Q: What surface does the nanobody cover on this target, a DUF3368 domain-containing protein from Cyanophyceae?

A: It covers a helix bearing a glutamate among nonpolar residues, plus a neighbouring hydrophobic loop. All structures and binding effects here are computed estimates that only experiments could confirm.

Q: Here are the sequences, numbered sequentially rather than by an antibody scheme.

Target: MPNPQVIVNTSPLLYLHQVGYLELLQRLYSQILTPPAVIEELAIGKNKGIDVPNIQAIEWISITLVKSVSLIPAIIDLGQGEAEVLALGLENPGSLLIFDDQLARRIADL

Starting nanobody: QVQLVESGGGSVQAGGSLRLSCAASGNVGSLHRMGWFRQGPGKEREGVASINLELDIAYYTDSVKGRFTISQDNAKNTIYLQMNSLKPEDTAMYFCAGQVSPRGSPLVPEDYDYWGRGTQVTVSS

Predicted complex (target, then binder):
Amino acid sequence: MPNPQVIVNTSPLLYLHQVGYLELLQRLYSQILTPPAVIEELAIGKNKGIDVPNIQAIEWISITLVKSVSLIPAIIDLGQGEAEVLALGLENPGSLLIFDDQLARRIADL
Amino acid sequence: QVQLVESGGGSVQAGGSLRLSCAASGNVGSLHRMGWFRQGPGKEREGVASINLELDIAYYTDSVKGRFTISQDNAKNTIYLQMNSLKPEDTAMYFCAGQVSPRGSPLVPEDYDYWGRGTQVTVSS
Repeated sequence: MPNPQVIVNTSPLLYLHQVGYLELLQRLYSQILTPPAVIEELAIGKNKGIDVPNIQAIEWISITLVKSVSLIPAIIDLGQGEAEVLALGLENPGSLLIFDDQLARRIADL
Repeated sequence: QVQLVESGGGSVQAGGSLRLSCAASGNVGSLHRMGWFRQGPGKEREGVASINLELDIAYYTDSVKGRFTISQDNAKNTIYLQMNSLKPEDTAMYFCAGQVSPRGSPLVPEDYDYWGRGTQVTVSS
């Protein structure tokens, strides 16, 4: 069985990076996608002195742009990254969406 | 109100290079992102490259990655598009665009508020 494609938000990337297990995503999943909003959220954290991953330098993470007209709903208090992850999920059916660090924490415990 | 003025278009043979410039004037402090879009004959306007002005983070459509580079000069309120290894399919009217609020994807034309008049780029084989 092929490993699933995943679309990943900011906090799982940040958490796995900080605990030193970011590369486990590469082993667990066939394709790892993240939207531009996640990159920008990490850059803001870096400017505040937070130890963040340099996602743009990681060749196995695809920075993937939403291609259609913005469909991000304004009806809920989502962060920009969460909204773009949802939009990518709608454009890439069958993808696993990883919004928070609960899964990343379980991976780190293995 | 923001005005955007493109320059640097022209004709070039395939494999050649061009550098486009876009100077912003007016309420330029309101801009969050600037970018380049293009429209070929009979085609819809498509995103080419954009840059988050505060973070200096660039995004590119797949067909231009490795060939085009967007950059900015904050002192001049100007962005550039360095276009290398040009192909006939790059032939289009190139538009500069500006976005005042962070929303949507960086290469979706409907998310941009201000537009230049465009500069023609023609690549002959």

How do they meet?

A: The binder's R33 in CDR1 and N52, L55, I57 and Y59 in CDR2 surround target E40. CDR3 residues 105 to 108 lie along target P36, L65, V66 and V69. This is the first working design, and each variant is built on and compared with the best so far.

Q: Does Y59V improve predicted binding?

A: No, it makes it far worse. The tyrosine rests against target P36 and E40, hydrogen bonding to E40 and the P36 backbone. Valine is shorter and has no hydroxyl, which probably explains why no reliable pose emerges.

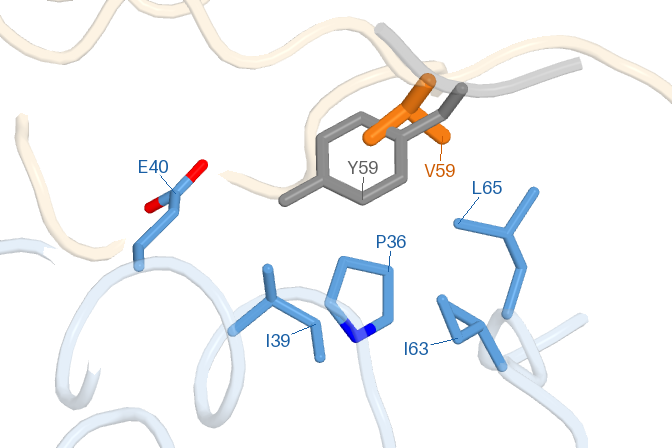
Y59V near target P36, E40 and L65, with the old side chain gray, the new one orange and target residues blue. Here and below, any dashes link polar atoms that lie close in one sampled model; the text follows the consensus of the predictions, so the two can differ.

Q: With L55E/G104D, is the binder predicted to become less sticky?

A: Yes, much less, and its placement becomes uncertain. L55 lies against target E40, A43 and I44, while G104 grazes target I72, Q80 and E84. Each new carboxylate could be repelled by a target glutamate, so neither can be singled out.

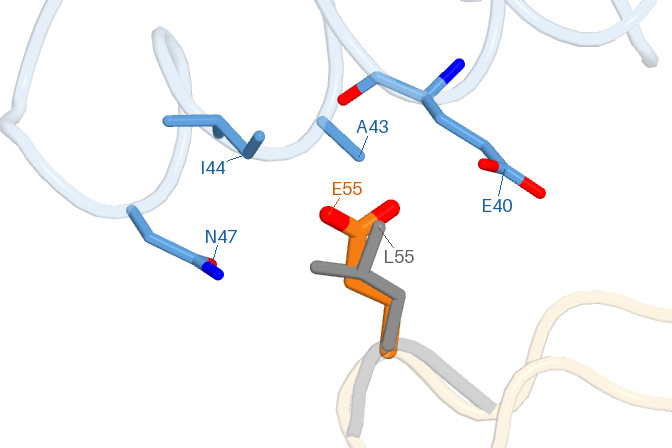
L55E overlaid on the earlier pose, near target E40, A43 and I44.

Q: Compared with the working design, does Y59K have improved predicted binding?

A: No, it declines sharply, with no dependable pose. Lysine might seem a natural partner for target E40, but charge apparently cannot replace a ring that covers target P36 while holding a hydroxyl in place.

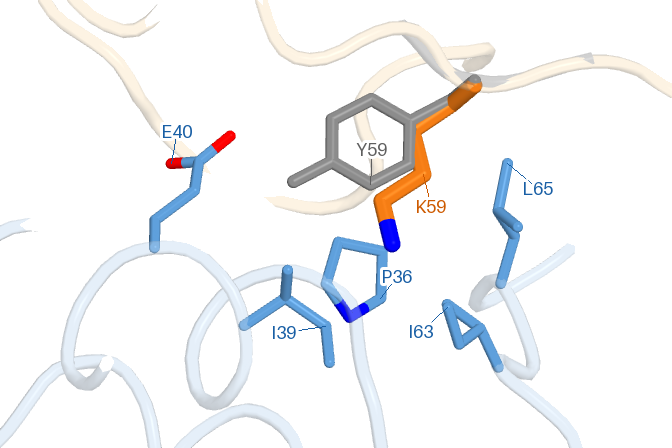
Y59K overlaid on the earlier pose, near target P36 and E40.

Q: How would you describe the predicted impact of L55F?

A: Strongly negative, most likely. Leucine fits against the target helix at E40, A43 and I44, whereas the phenylalanine variant finds no convincing position. Both are hydrophobic, so the ring's bulk or shape may be the problem.

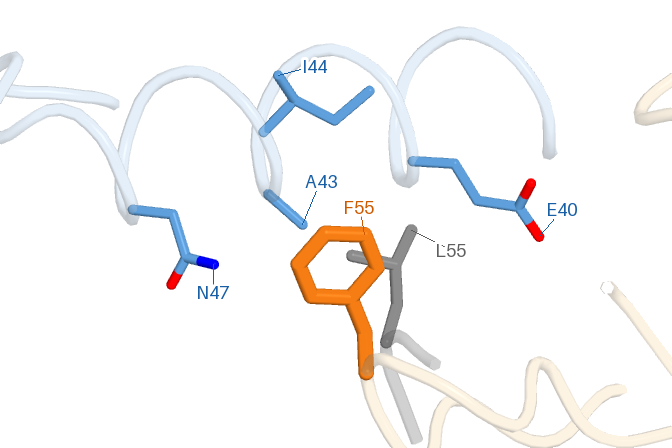
L55F beside target E40, A43, I44 and N47.

Q: Is predicted binding increased, decreased or unchanged by P106D?

A: Greatly decreased, leaving no trustworthy pose. This CDR3 proline sits on target P36 and L65. Aspartate would likely have to shed water against those nonpolar side chains without gaining a partner for its charge.

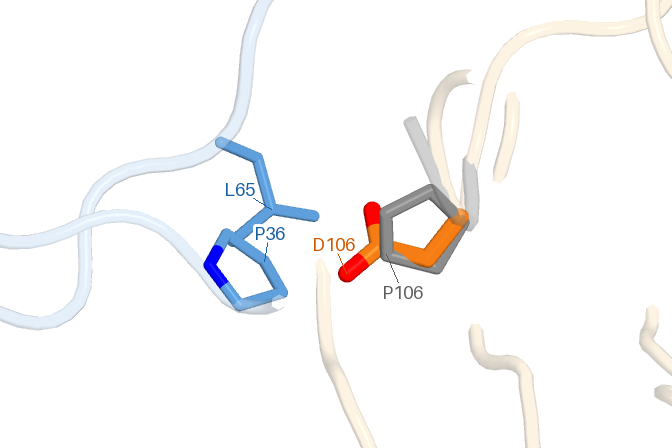
P106D overlaid on the earlier pose, near target P36 and L65.

Q: Does A58L improve predicted binding?

A: No, it makes it worse, and the pose is unresolved. A58 only brushes target Q56, so the contacts offer little explanation. A larger side chain might disturb CDR2 between I57 and Y59.

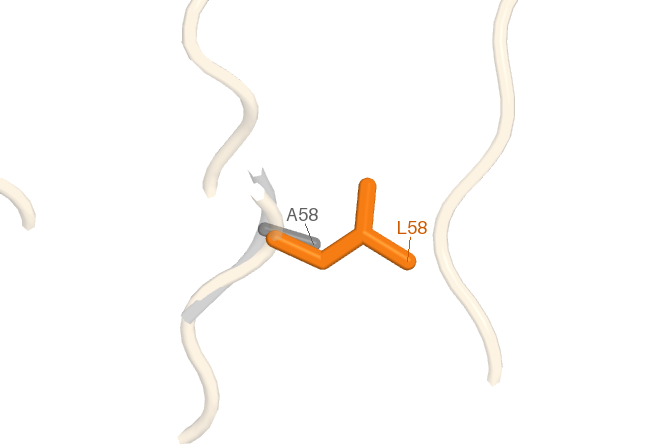
A58L, with no target residue close enough to be drawn.

Q: With E110G, is the binder expected to become less sticky?

A: No, about equally sticky. Glutamate and glycine alike just skim target V69, suggesting this CDR3 side chain contributes little here. The working design is still the starting sequence.

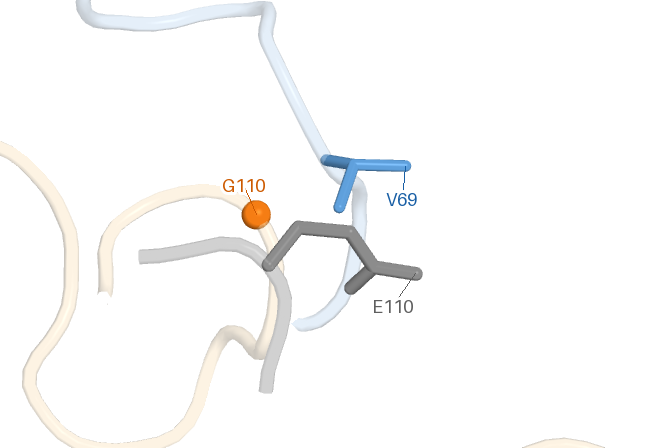
E110G beside target V69.

Q: Against the working design, does P106V have improved predicted binding?

A: Yes, by a large margin, and it becomes the working design. Valine keeps proline's contacts with target P36 and L65. Elsewhere, binder Y59 reaches target L65, and binder R103 hydrogen bonds to target Q80 and the L78 backbone, although binder S105 lets go of target V66. Valine plausibly preserves the nonpolar fit while freeing the CDR3 backbone to settle differently.

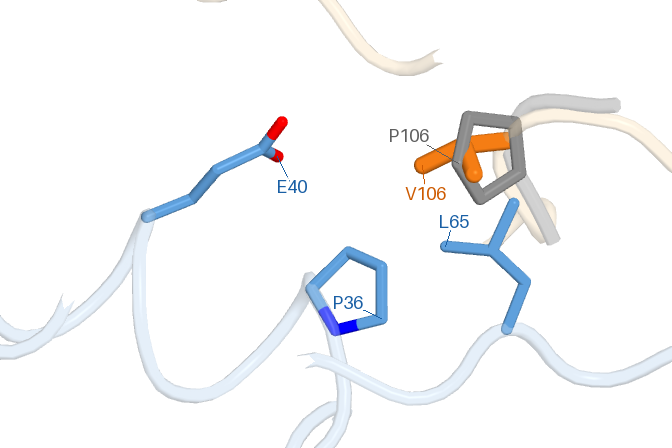
P106V beside target P36, E40 and L65.

Q: What is the predicted impact of Q99R/D111Y?

A: Positive, most likely, and both substitutions are carried forward. Position 99 has no lasting target contact either way. D111 only grazes target V69, but tyrosine lies against V69 and P73 and hydrogen bonds to the target's S70 backbone. Binder Y59 also reaches target I63, S105 regains its bond to the target's V66 backbone, and R103 trades its bond to target Q80 for the I75 backbone. The ring looks like the main contributor, though neither substitution is tested alone.

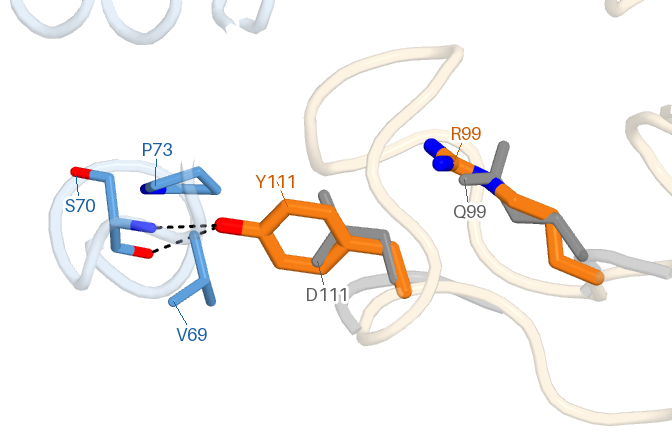
Q99R/D111Y, with target V69, S70 and P73.

Q: Classify the predicted effect of N52H/Y111E on binding.

A: Greatly decreased. Histidine still touches target E40 but lacks asparagine's hydrogen bond to it. Glutamate at 111 gives up target P73 and S70 and hardly reaches V69. Binder R103 also loses its bond to target I75. Both parts of the interface suffer, so the blame cannot be divided.

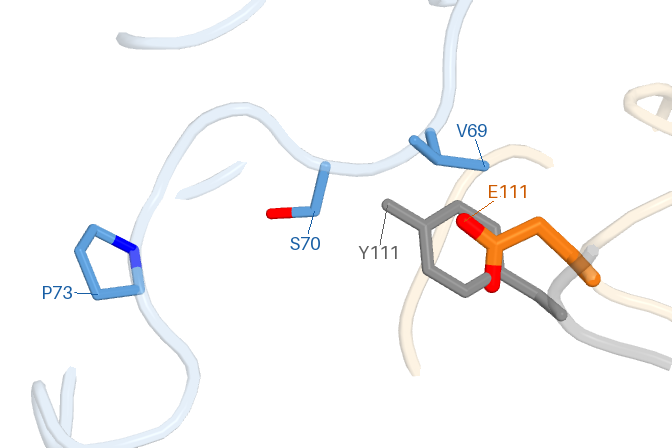
Y111E beside target V69, S70 and P73.

Q: Does L55R/V106K improve predicted binding?

A: No, it makes it far worse, and no credible pose remains. Long, charged side chains replace leucine on target A43 and I44 and valine on target P36 and L65. Either mismatch could be responsible, and having target E40 nearby does not rescue the arginine variant.

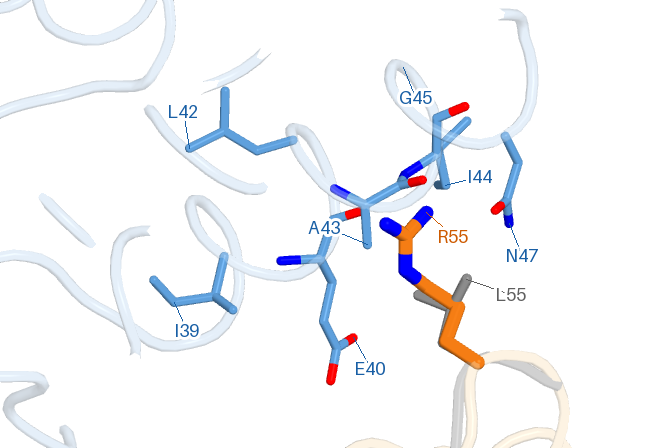
L55R overlaid on the earlier pose, near target E40, A43 and I44.

Q: With R33H/P102H, is the binder predicted to become less sticky?

A: Yes, less sticky. The salt bridge from R33 to target E40 becomes a hydrogen bond, and proline's packing on target Q80 gives way to a hydrogen bond from the binder backbone. Binder Y111 gains target I72, but Y59 loses target I63 and its bond to the P36 backbone. This pair alone cannot show which substitution matters.

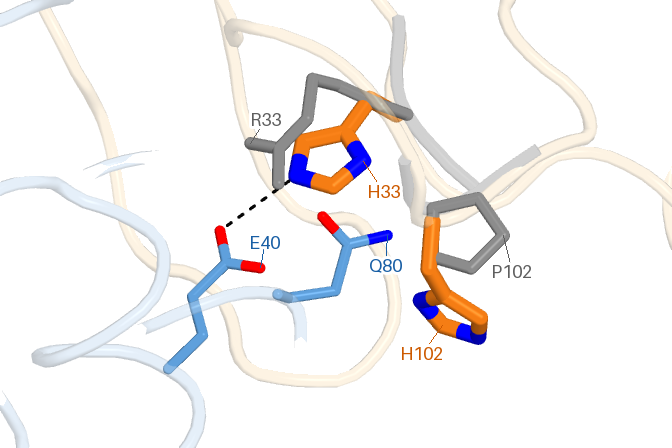
R33H/P102H, with target E40 and Q80.

Q: Compared with the working design, does S105G have improved predicted binding?

A: Yes, it improves, and the working design adopts it. Serine touches target V66 and hydrogen bonds to its backbone, while glycine only skims target V66 and E84. Binder V108 now meets V66, and V106 loses target L65. The contacts do not clearly explain the gain, though glycine may let CDR3 bend more comfortably.

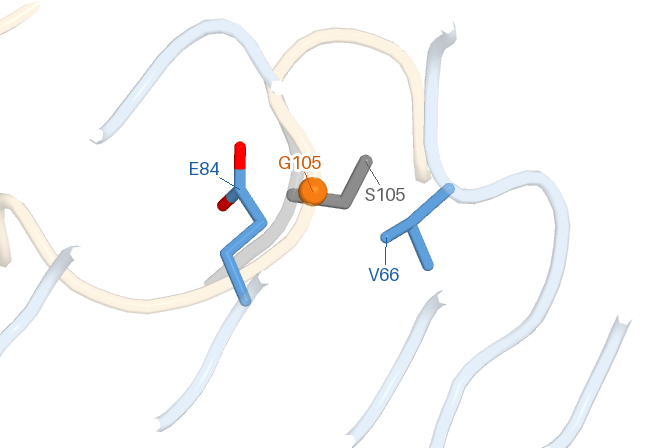
S105G beside target V66 and E84.

Q: How would you describe the predicted impact of R33H alone?

A: Negligible, most likely, so arginine stays. A hydrogen bond to target E40 again replaces the salt bridge, and binder Y59 slips off target I63. A polar partner for E40 seems sufficient here. That casts suspicion on P102H or the combination in the earlier pair, although the working design has since changed.

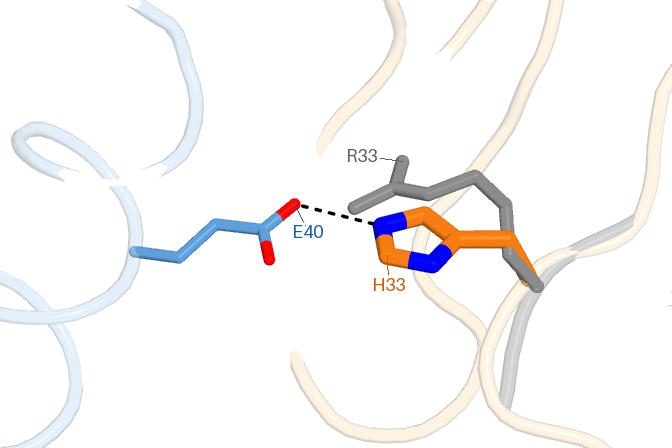
R33H beside target E40.

Q: Is predicted binding increased, decreased or unchanged by G104H?

A: Decreased. Glycine hardly touches target P73 and E84, whereas histidine presses on both, and the binder backbone gains hydrogen bonds to target Q80 and E84. However, binder P102 leaves Q80, and R103 loses its bonds to the target's P73 and I75 backbones. The added side chain appears to displace more useful contacts than it creates.

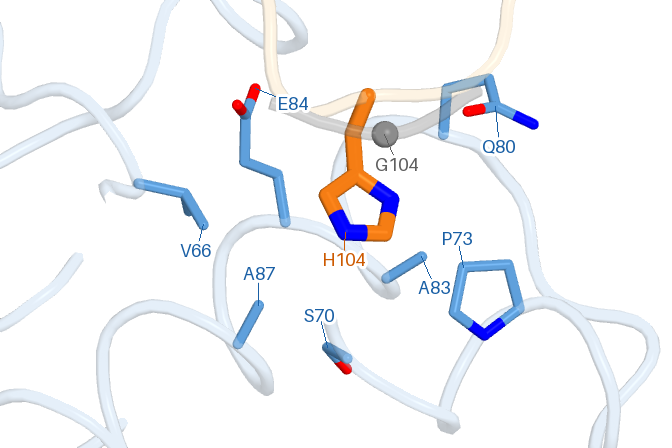
G104H beside target P73, Q80 and E84.

Q: Does Y59R/R103V improve predicted binding?

A: No, it makes it far worse, with no settled pose. The variant removes the tyrosine that now spans target P36, E40, I63 and L65, along with the arginine bonding to the target backbone at P73, I75 and L78. Valine's side chain cannot donate hydrogen bonds, but earlier results suggest losing Y59 could be enough by itself.

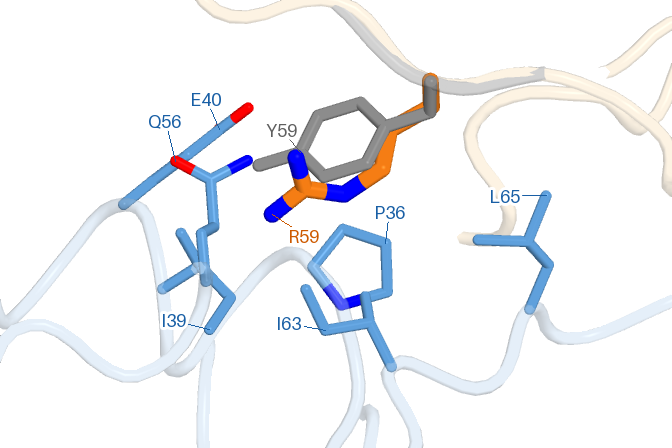
Y59R overlaid on the earlier pose, near target P36, E40, I63 and L65.

Q: With I57T/G104L, is the binder expected to become less sticky?

A: Yes, much less. Isoleucine at 57 now only brushes the target, and threonine adds a hydrogen bond to target E40. Leucine at 104 reaches target I72, A83 and E84. Yet binder P102 and R103 lose the same contacts as with G104H, which points to crowding at 104 without clearing I57T.

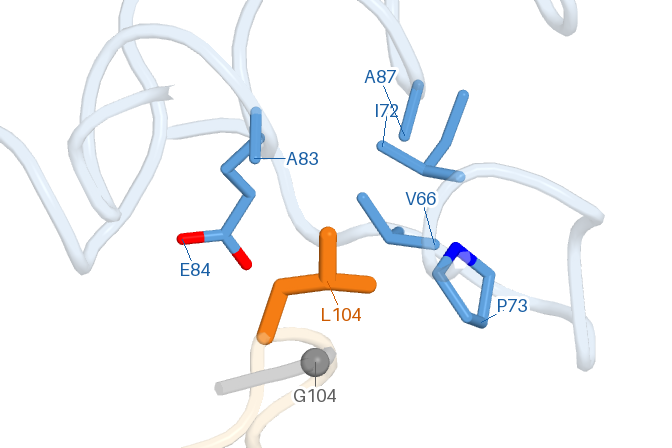
G104L beside target I72, A83 and E84.

Q: Against the working design, does P102K have improved predicted binding?

A: No, it is on a par, so proline stays. Proline rests on target Q80 and lysine scarcely touches it, suggesting that this contact is dispensable.

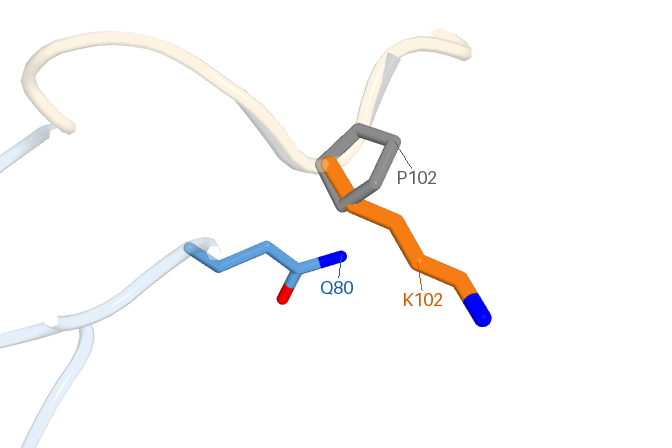
P102K beside target Q80.

Q: Which design comes out best overall?

A: The one carrying Q99R/S105G/P106V/D111Y, all in CDR3. It is predicted to bind far better than the start, with a confidently modelled interface.

Final nanobody: QVQLVESGGGSVQAGGSLRLSCAASGNVGSLHRMGWFRQGPGKEREGVASINLELDIAYYTDSVKGRFTISQDNAKNTIYLQMNSLKPEDTAMYFCAGRVSPRGGVLVPEYYDYWGRGTQVTVSS

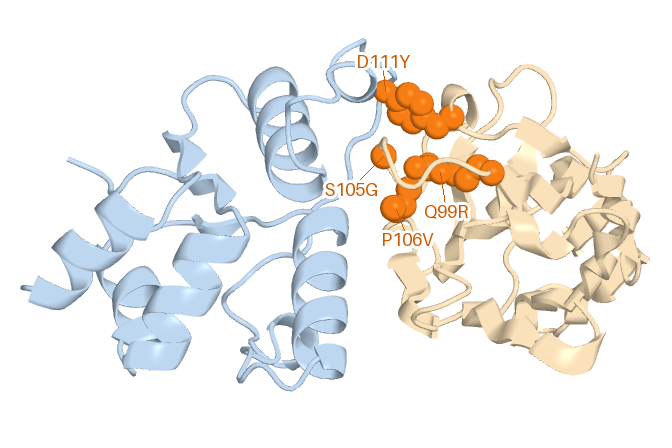
The final complex, with the target pale blue, the binder pale orange and side chains that differ from the start as orange spheres.

Q: What does this target want from a binder?

A: Around target E40, the predictions favor hydrogen-bonding partners: arginine or histidine at binder position 33, asparagine at 52 and, most clearly, tyrosine at 59, whose ring also covers nonpolar residues. Leucine at 55 suits target A43 and I44.

In CDR3 they favor valine at 106 against target P36, with L107 and V108, never varied here, covering target L65 to V69. Tyrosine at 111 appears to suit target V69 and P73, while arginine at 103 bonds to the target loop's backbone. Glycine is preferred at 104 and 105, and positions 102 and 110 each tolerate at least one replacement.

The predictions argue against replacing Y59, adding bulk at 55, 58 or 104, or putting charge on the nonpolar patches under 55 and 106. A new contact can cost more than it brings when it dislodges its neighbours.